# Side-chain swaps in a minibinder against a DUF2283 domain-containing protein

Target, a DUF2283 domain-containing protein or one domain of it: MATTKIENTLKEVYGLVSHFIKMPETKMWVDYDKEADVLYINFKRPQKATDSEMLENGVLLRYKETELVGITVLEASRGKRKENTCGKGIC

Starting binder, 94 residues: GLKQEKIIKKTLKKIKKKSKEVVKKVKKEVKDEEEREYLIFLYNNALRVVSLISNQAIKAGASVKKLKYRLKREAEFYSDELQKIFDEFIALFN

Structure prediction before any mutation:
């Protein structure tokens, strides 16, 4: 069971590598709050955001002045932020 | 459920009313233009974030307790001045 869990984690990591290396920063802090279903992604520490912007798909952008410092994804497990629903196996 | 949704909606109305009252007071009493505009900006930003997260909580059927937790967590990522305003708004969720 522990080996299967590690194999599944590695599969997820392999799927993430190409996306992580394309991010605008080389250091990121990610916190998934499973109970609230909210994903926090921070590009800077400390955060100290001074402004925010909500996209239509439940993604909240946090800024310090004009610099993007973090992202909050509400209802992270839901499909509002889909690239293509068929691309995620729904079709 | 419906009781939680009703409480959230009622509290959001109180928060919006409080924010409008503070902004009106700031416009009358704060003489320095830069300080006045900055305070208004802070309250408008805080209200927008609280409203957005609260509306998502209504949509998801979340409890008031869970909503307060989410608001407190989100507030941690903001400036000290915004955190104080978030705390003011969050306190209205009884």
């Amino acid at each position: 069971m522990a080996t299967t869990k590690i194999e599944n984690t590695l599969k997820e990591v392999y799927g993430l590598v190409s996306h992580f290396i394309k991010m605008p920063e080389t250091k990121m802090w990610v916190d998934y709050d499973k109970e609230a279903d909210v994903l926090y992604i921070n590009f800077k520490r400390p955060q100290k955001a001074t402004d925010s912007e909500m996209l239509e798909n439940g993604v909240l952008l946090r800024y310090k002045e004009t610099e993007l410092v973090g992202i909050t994804v509400l209802e992270a497990s839901r499909g509002k932020r889909k690239e293509n629903t068929c691309g995620k196996g729904i079709c | 459920g419906l009781k939680q949704e009703k409480i959230i909606k009622k509290t959001l109305k109180k928060i919006k009313k409080k924010s409008k009252e503070v902004v009106k007071k700031v416009k009358k009493e704060v003489k320095d233009e830069e300080e006045r505009e900055y305070l208004i900006f802070l309250y408008n930003n805080a209200l927008r974030v609280v409203s957005l997260i609260s509306n998502q909580a209504i949509k998801a059927g979340a409890s008031v307790k869970k909503l307060k937790y989410r608001l407190k967590r989100e507030a941690e990522f903001y400036s000290d001045e915004l955190q104080k305003i978030f705390d003011e708004f969050i306190a209205l969720f009884n």

The site lies mostly on the target's β-strands. It includes an acidic stretch (D31, D33, E35), a segment with accessible backbone (K48 to S52), and a hydrophobic patch (M54, L60, L74), with the charged R62 and E75 nearby. The binder faces it mainly with helices 2 and 3.

All structures and binding changes here come from a computational model, and none is an experimental observation. Each variant is made from the baseline, the best design so far, and compared with it. Every swap is in the binder.

## 1. K59→N

K59, on binder helix 2, only grazes target E75. With asparagine there, computed binding is about the same, and the baseline stays. N59 has no lasting contact, and binder N45 loses its hydrogen bond to target D51. The lysine apparently gains little from being near an acid without forming a salt bridge.

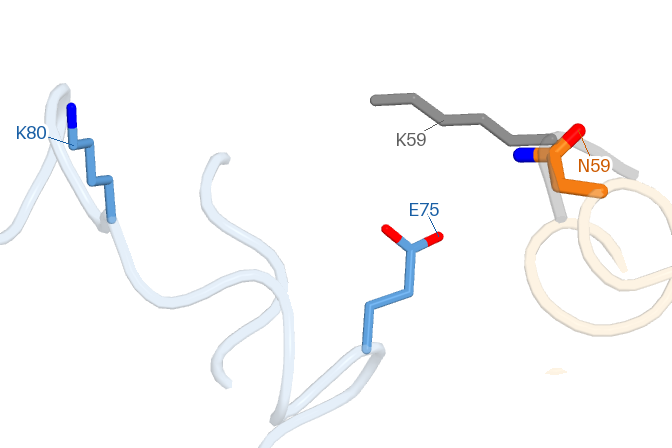
K59→N near target E75 and K80, with the old side chain in gray, the new one in orange and target residues in blue. Here and below, any dashes link polar atoms that lie close in one sampled model; the description keeps to bonds found in a majority of the models.

## 2. R73→W and F77→H

Both positions are on binder helix 3. R73 forms salt bridges with target D31 and D33 and rests against Y40. Binder F77 lies against target Y40, N42, Q47 and R62, and its backbone hydrogen-bonds to that of target A49.

The variant ranks far worse and is dropped. The model cannot place it reliably, so there are no new contacts to read. Removing a charge matched to two acids and putting a smaller, more polar ring at 77 could each be costly, but their effects cannot be separated.

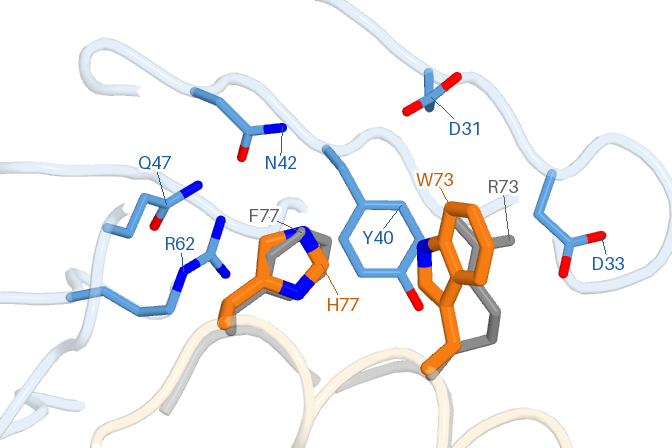
R73→W and F77→H with target D31, D33, Y40, N42, Q47 and R62.

## 3. N45→H and F77→V

N45, on binder helix 2, hydrogen-bonds to target D51 and S52, while binder F77 occupies the site around target Y40. Computed binding goes down sharply, and neither swap is kept.

Again no trustworthy bound structure emerges. Both variants that replace F77 fare badly, which suggests its ring matters, though each carries a second swap that could be responsible.

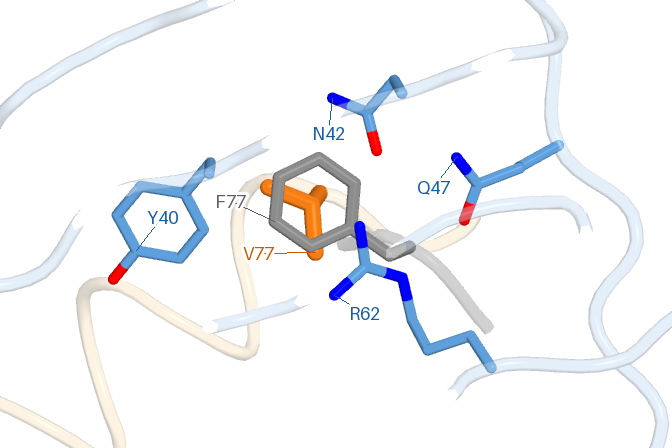
F77→V with target Y40, N42, Q47 and R62.

## 4. R48→Q

R48, on binder helix 2, makes a salt bridge with target D51 and a hydrogen bond to the backbone of target S52. The predicted effect is neutral, so arginine stays.

Q48 leans on target M54 instead, and binder I53 loses touch with target L74. The new packing may offset the losses, or the polar contacts may be worth little because water competes for them.

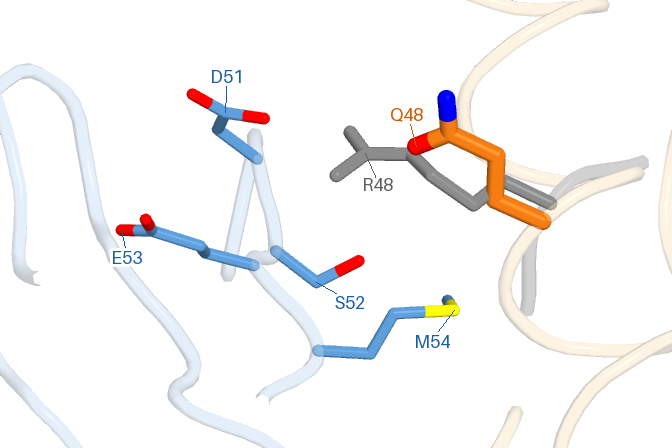
R48→Q beside target D51, S52, E53 and M54.

## 5. Q56→N

Q56, on binder helix 2, lies against target L74. Shortening it by one methylene is predicted to strengthen binding, and N56 enters the baseline.

The asparagine still touches target L74, while binder I53 leaves that residue and binder N45 loses a hydrogen bond to target S52. A shorter amide may be cheaper to hold in place, but the contacts do not explain the gain.

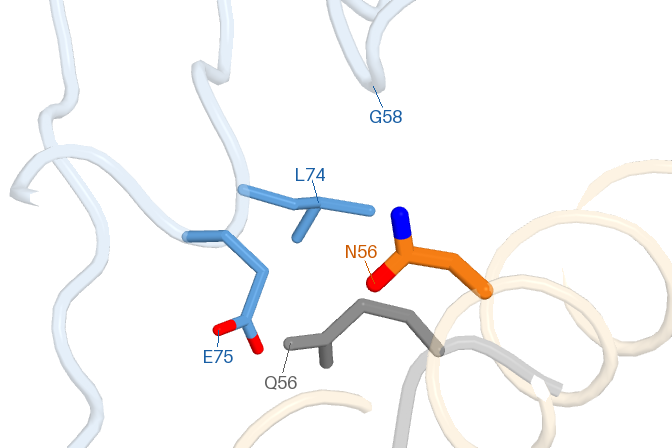
Q56→N near target G58, L74 and E75.

## 6. L52→I and L82→I

Binder L52, on helix 2, touches target M54, and binder L82, on helix 4, touches target T50. This variant ranks worse and is set aside.

Each isoleucine keeps the same partner, so the contacts show no clear cause. Isoleucine branches closer to the backbone and suits a helix less well than leucine, which might matter at either position.

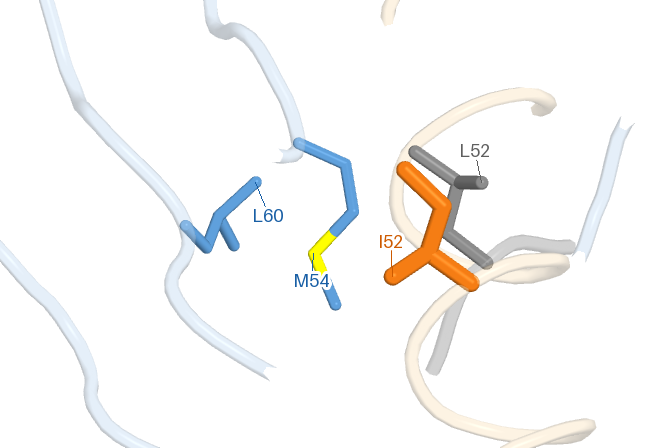
L52→I with target M54 and L60.

## 7. L82→S

Binder L82 now changes alone, exchanging its bulk against target T50 for a small polar side chain. Computed binding goes up, and S82 is carried forward with N56.

The serine only brushes target A49, but binder L42 now meets target T50. Binder N45 shifts its hydrogen bonds from target T50 and D51 to the side chain and backbone of target S52, while binder R48 loses its bond to that backbone. A smaller residue at 82 may let helix 2 settle more favorably along this strand.

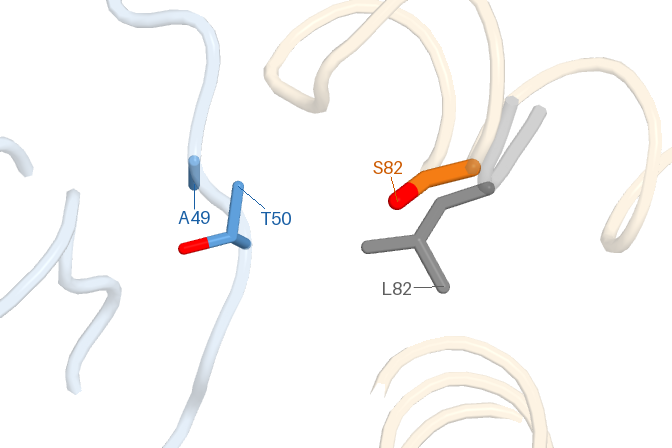
L82→S beside target A49 and T50.

## 8. L52→F

In the current baseline, binder L52 sits on target M54, L60 and L74. The predicted effect of phenylalanine is positive, and F52 joins the baseline.

The ring keeps those partners and also reaches target G58 and V59, so fuller coverage of the hydrophobic patch is the likely benefit. Elsewhere, binder Y69 comes against target A36, binder R70 trades packing on that alanine for a hydrogen bond to its backbone, and binder N56 loses a hydrogen bond to target E75.

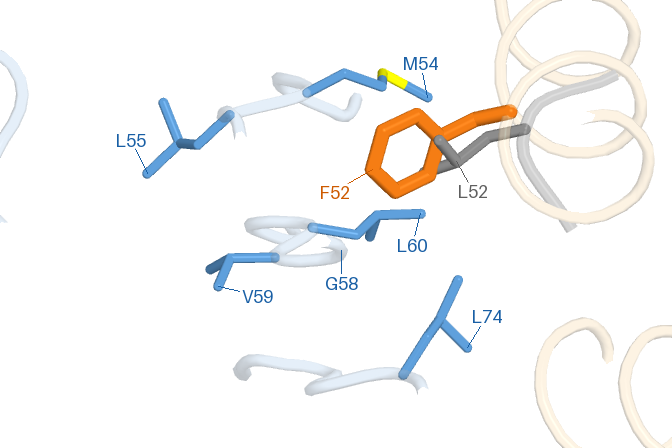
L52→F among target M54, L55, G58, V59, L60 and L74.

## 9. L42→V

L42, on binder helix 2, rests on target T50. The valine variant ranks about level with the baseline, and leucine is retained. V42 reaches the same threonine, suggesting that a smaller hydrophobic side chain is enough for this contact.

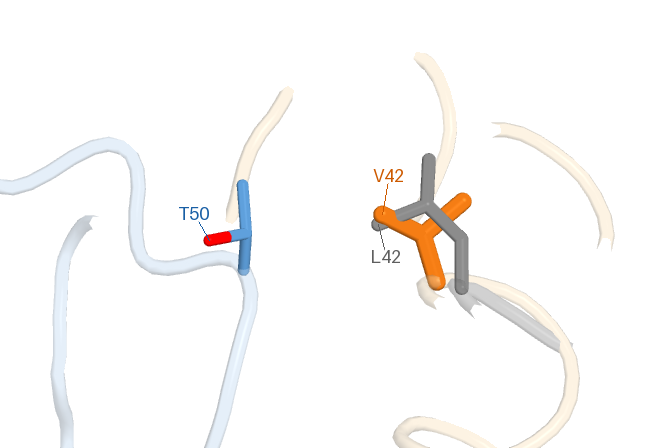
L42→V next to target T50.

## 10. N45→Y and R70→P

Binder N45 hydrogen-bonds to target T50 and S52 and touches D51. R70, on binder helix 3, bonds to the backbone of target A36 and forms a salt bridge with target E75. Together the swaps are predicted to weaken binding greatly, and both are discarded.

Y45 lies along target T50 to S52, bonding to the D51 backbone, and P70 touches target A36 and V38 without the arginine's polar links. Binder L42, V49 and Y69 lose their respective contacts with target T50, L60 and D33. Proline may distort the helix and tyrosine may crowd the strand, but neither is tested alone.

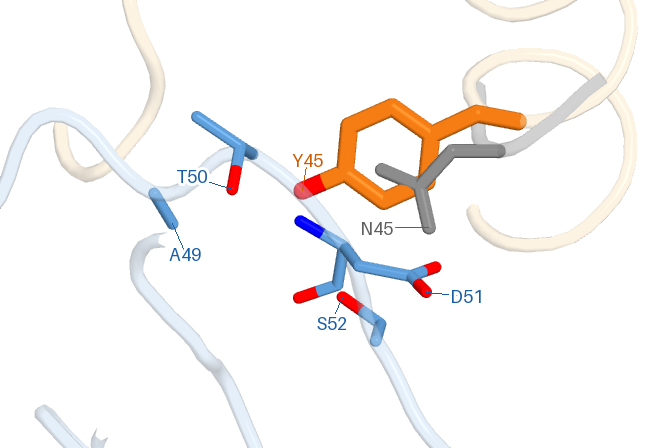
N45→Y alongside target A49, T50, D51 and S52.

## 11. Y78→I

Y78, in the binder loop after helix 3, packs against target A49 and R62. The predicted effect is strongly negative, so tyrosine stays.

I78 only skims target Q47, K48 and A49. Binder F77 loses a backbone hydrogen bond with target K48, although binder E74 gains packing on target T72. The short, branched side chain probably cannot fill the ring's space or hold the loop against the target backbone.

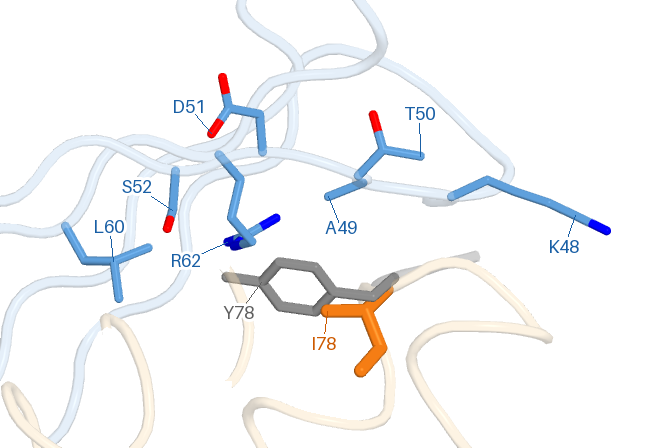
Y78→I with target K48 to S52, L60 and R62.

## 12. S79→W

S79, in the same binder loop, makes a backbone-to-backbone hydrogen bond with target A49. Computed binding goes down with tryptophan, and the swap is not kept.

W79 preserves that bond and adds packing on target K48 and T50, so the contacts alone do not account for the drop. Fitting so large a ring may strain the loop.

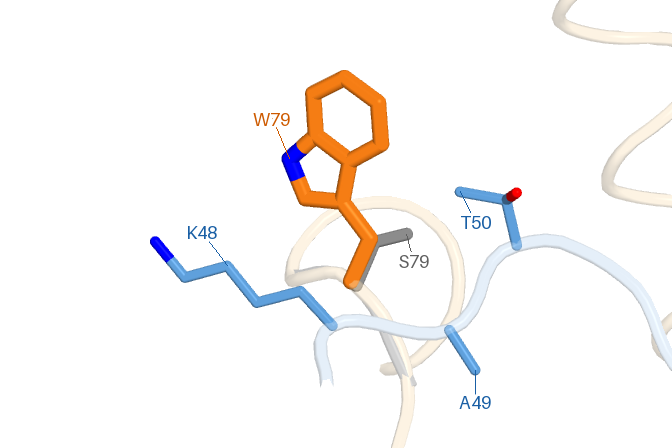
S79→W near target K48, A49 and T50.

## 13. F41→R

F41, on binder helix 2, lies against target D51. Computed binding hardly moves, leaving the baseline as it is. R41 forms no persistent contact despite the neighboring acid, which suggests that the phenyl ring's packing contributes little.

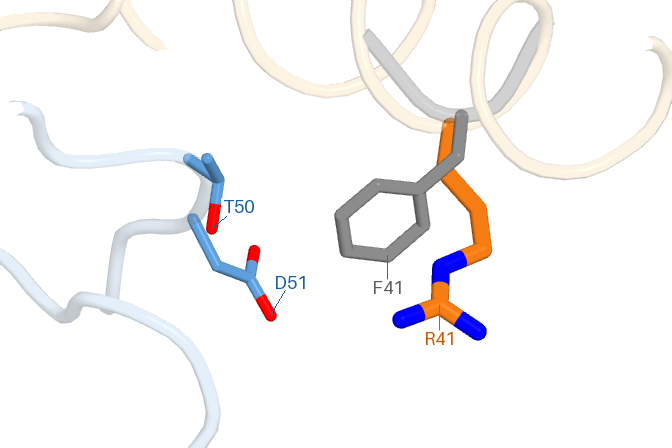
F41→R beside target T50 and D51.

## 14. F41→W

The same binder phenylalanine, touching target D51, now becomes a larger aromatic. The variant ranks about the same, and F41 remains.

W41 keeps the packing and adds a hydrogen bond to the backbone of target T50. Since neither losing nor adding contacts here shifts the ranking, the position seems peripheral.

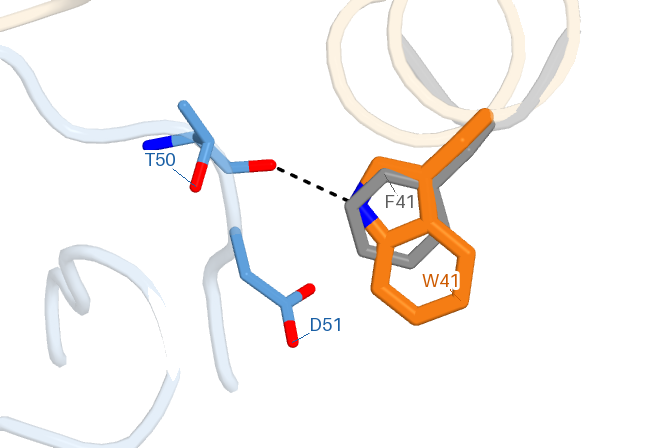
F41→W beside target T50 and D51.

## 15. E74→Y

E74, on binder helix 3, forms a salt bridge with target R62, hydrogen-bonds to target T72 and touches target L60. The tyrosine variant ranks far worse and is dropped.

The model finds no dependable way to seat it. Because this is a single swap, the loss traces to position 74. Tyrosine probably leaves the target's arginine without its countercharge and is too bulky for the space.

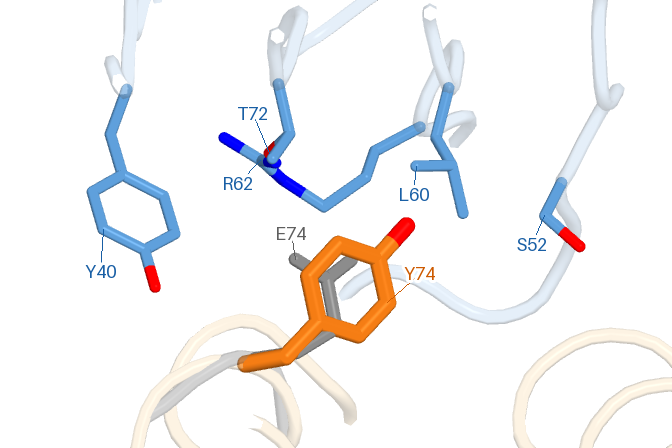
E74→Y among target Y40, S52, L60, R62 and T72.

## 16. A62→R and K66→M

Binder A62 is in the loop between helices 2 and 3, and binder K66 is on helix 3. Neither holds a stable target contact in the baseline. The pair is predicted to strengthen binding, and both swaps are adopted.

The binder's new R62 forms a salt bridge with target E75, and its M66 settles on target E35 and A36. Binder I53 also regains target L74. Charge pairing and added packing are both plausible contributors, in unknown shares.

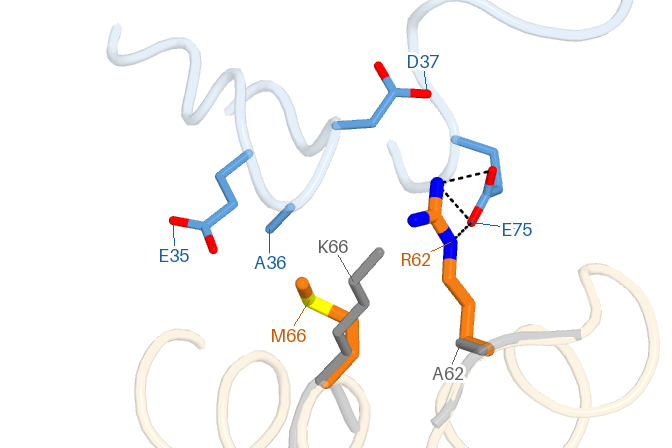
A62→R and K66→M with target E35, A36, D37 and E75.

## 17. L42→M

Binder L42 still rests on target T50. Methionine leaves computed binding essentially unchanged, so leucine stays. M42 has no consistent partner on the target. Together with the valine result, this suggests that the contact at 42 is dispensable.

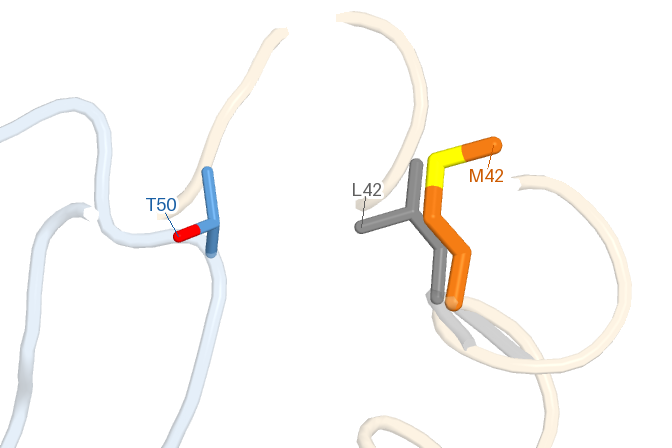
L42→M next to target T50.

## The resulting design

The best design is variant 16, which carries L52→F, Q56→N, A62→R, K66→M and L82→S. It ranks far better than the start, and the model is confident in its interface.

Final binder: GLKQEKIIKKTLKKIKKKSKEVVKKVKKEVKDEEEREYLIFLYNNALRVVSFISNNAIKAGRSVKMLKYRLKREAEFYSDESQKIFDEFIALFN

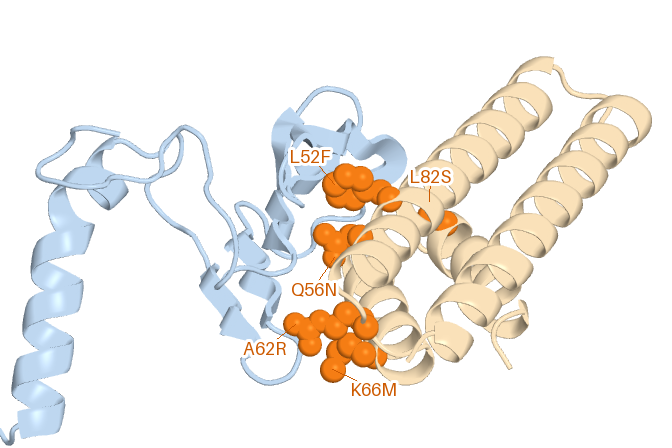
The whole final complex, with the target in pale blue, the binder in pale orange and the side chains that differ from the start as orange spheres.

## What this target wants from a binder

The predictions favor a core built on binder helix 3 and the loop after it. The clearest requirements are glutamate at 74, paired with target R62 and T72, and an aromatic such as tyrosine at 78, against target A49 and R62. Binder R73, facing target D31 and D33, and binder F77, beside target Y40, also look worth keeping. So do binder N45 and R70, which bond to the target backbone, though the evidence for these four comes only from double swaps.

On helix 2, the model prefers phenylalanine at 52 to cover the target's hydrophobic patch, and the shorter amide, asparagine, at 56. On helix 4 it prefers a small serine at 82. Arginine at binder position 62 and methionine at 66 are favored as a pair, reaching the target's loops. Binder positions 41, 42, 48 and 59 tolerate the swaps tried.

The predictions argue against a bulky neutral residue at 74, a short branched one at 78 and tryptophan at 79. They also disfavor isoleucine at 52 and 82 together, and proline at 70 combined with tyrosine at 45. Extra contacts do not always raise computed binding, and the fit of shape and charge at each position appears to be the better guide.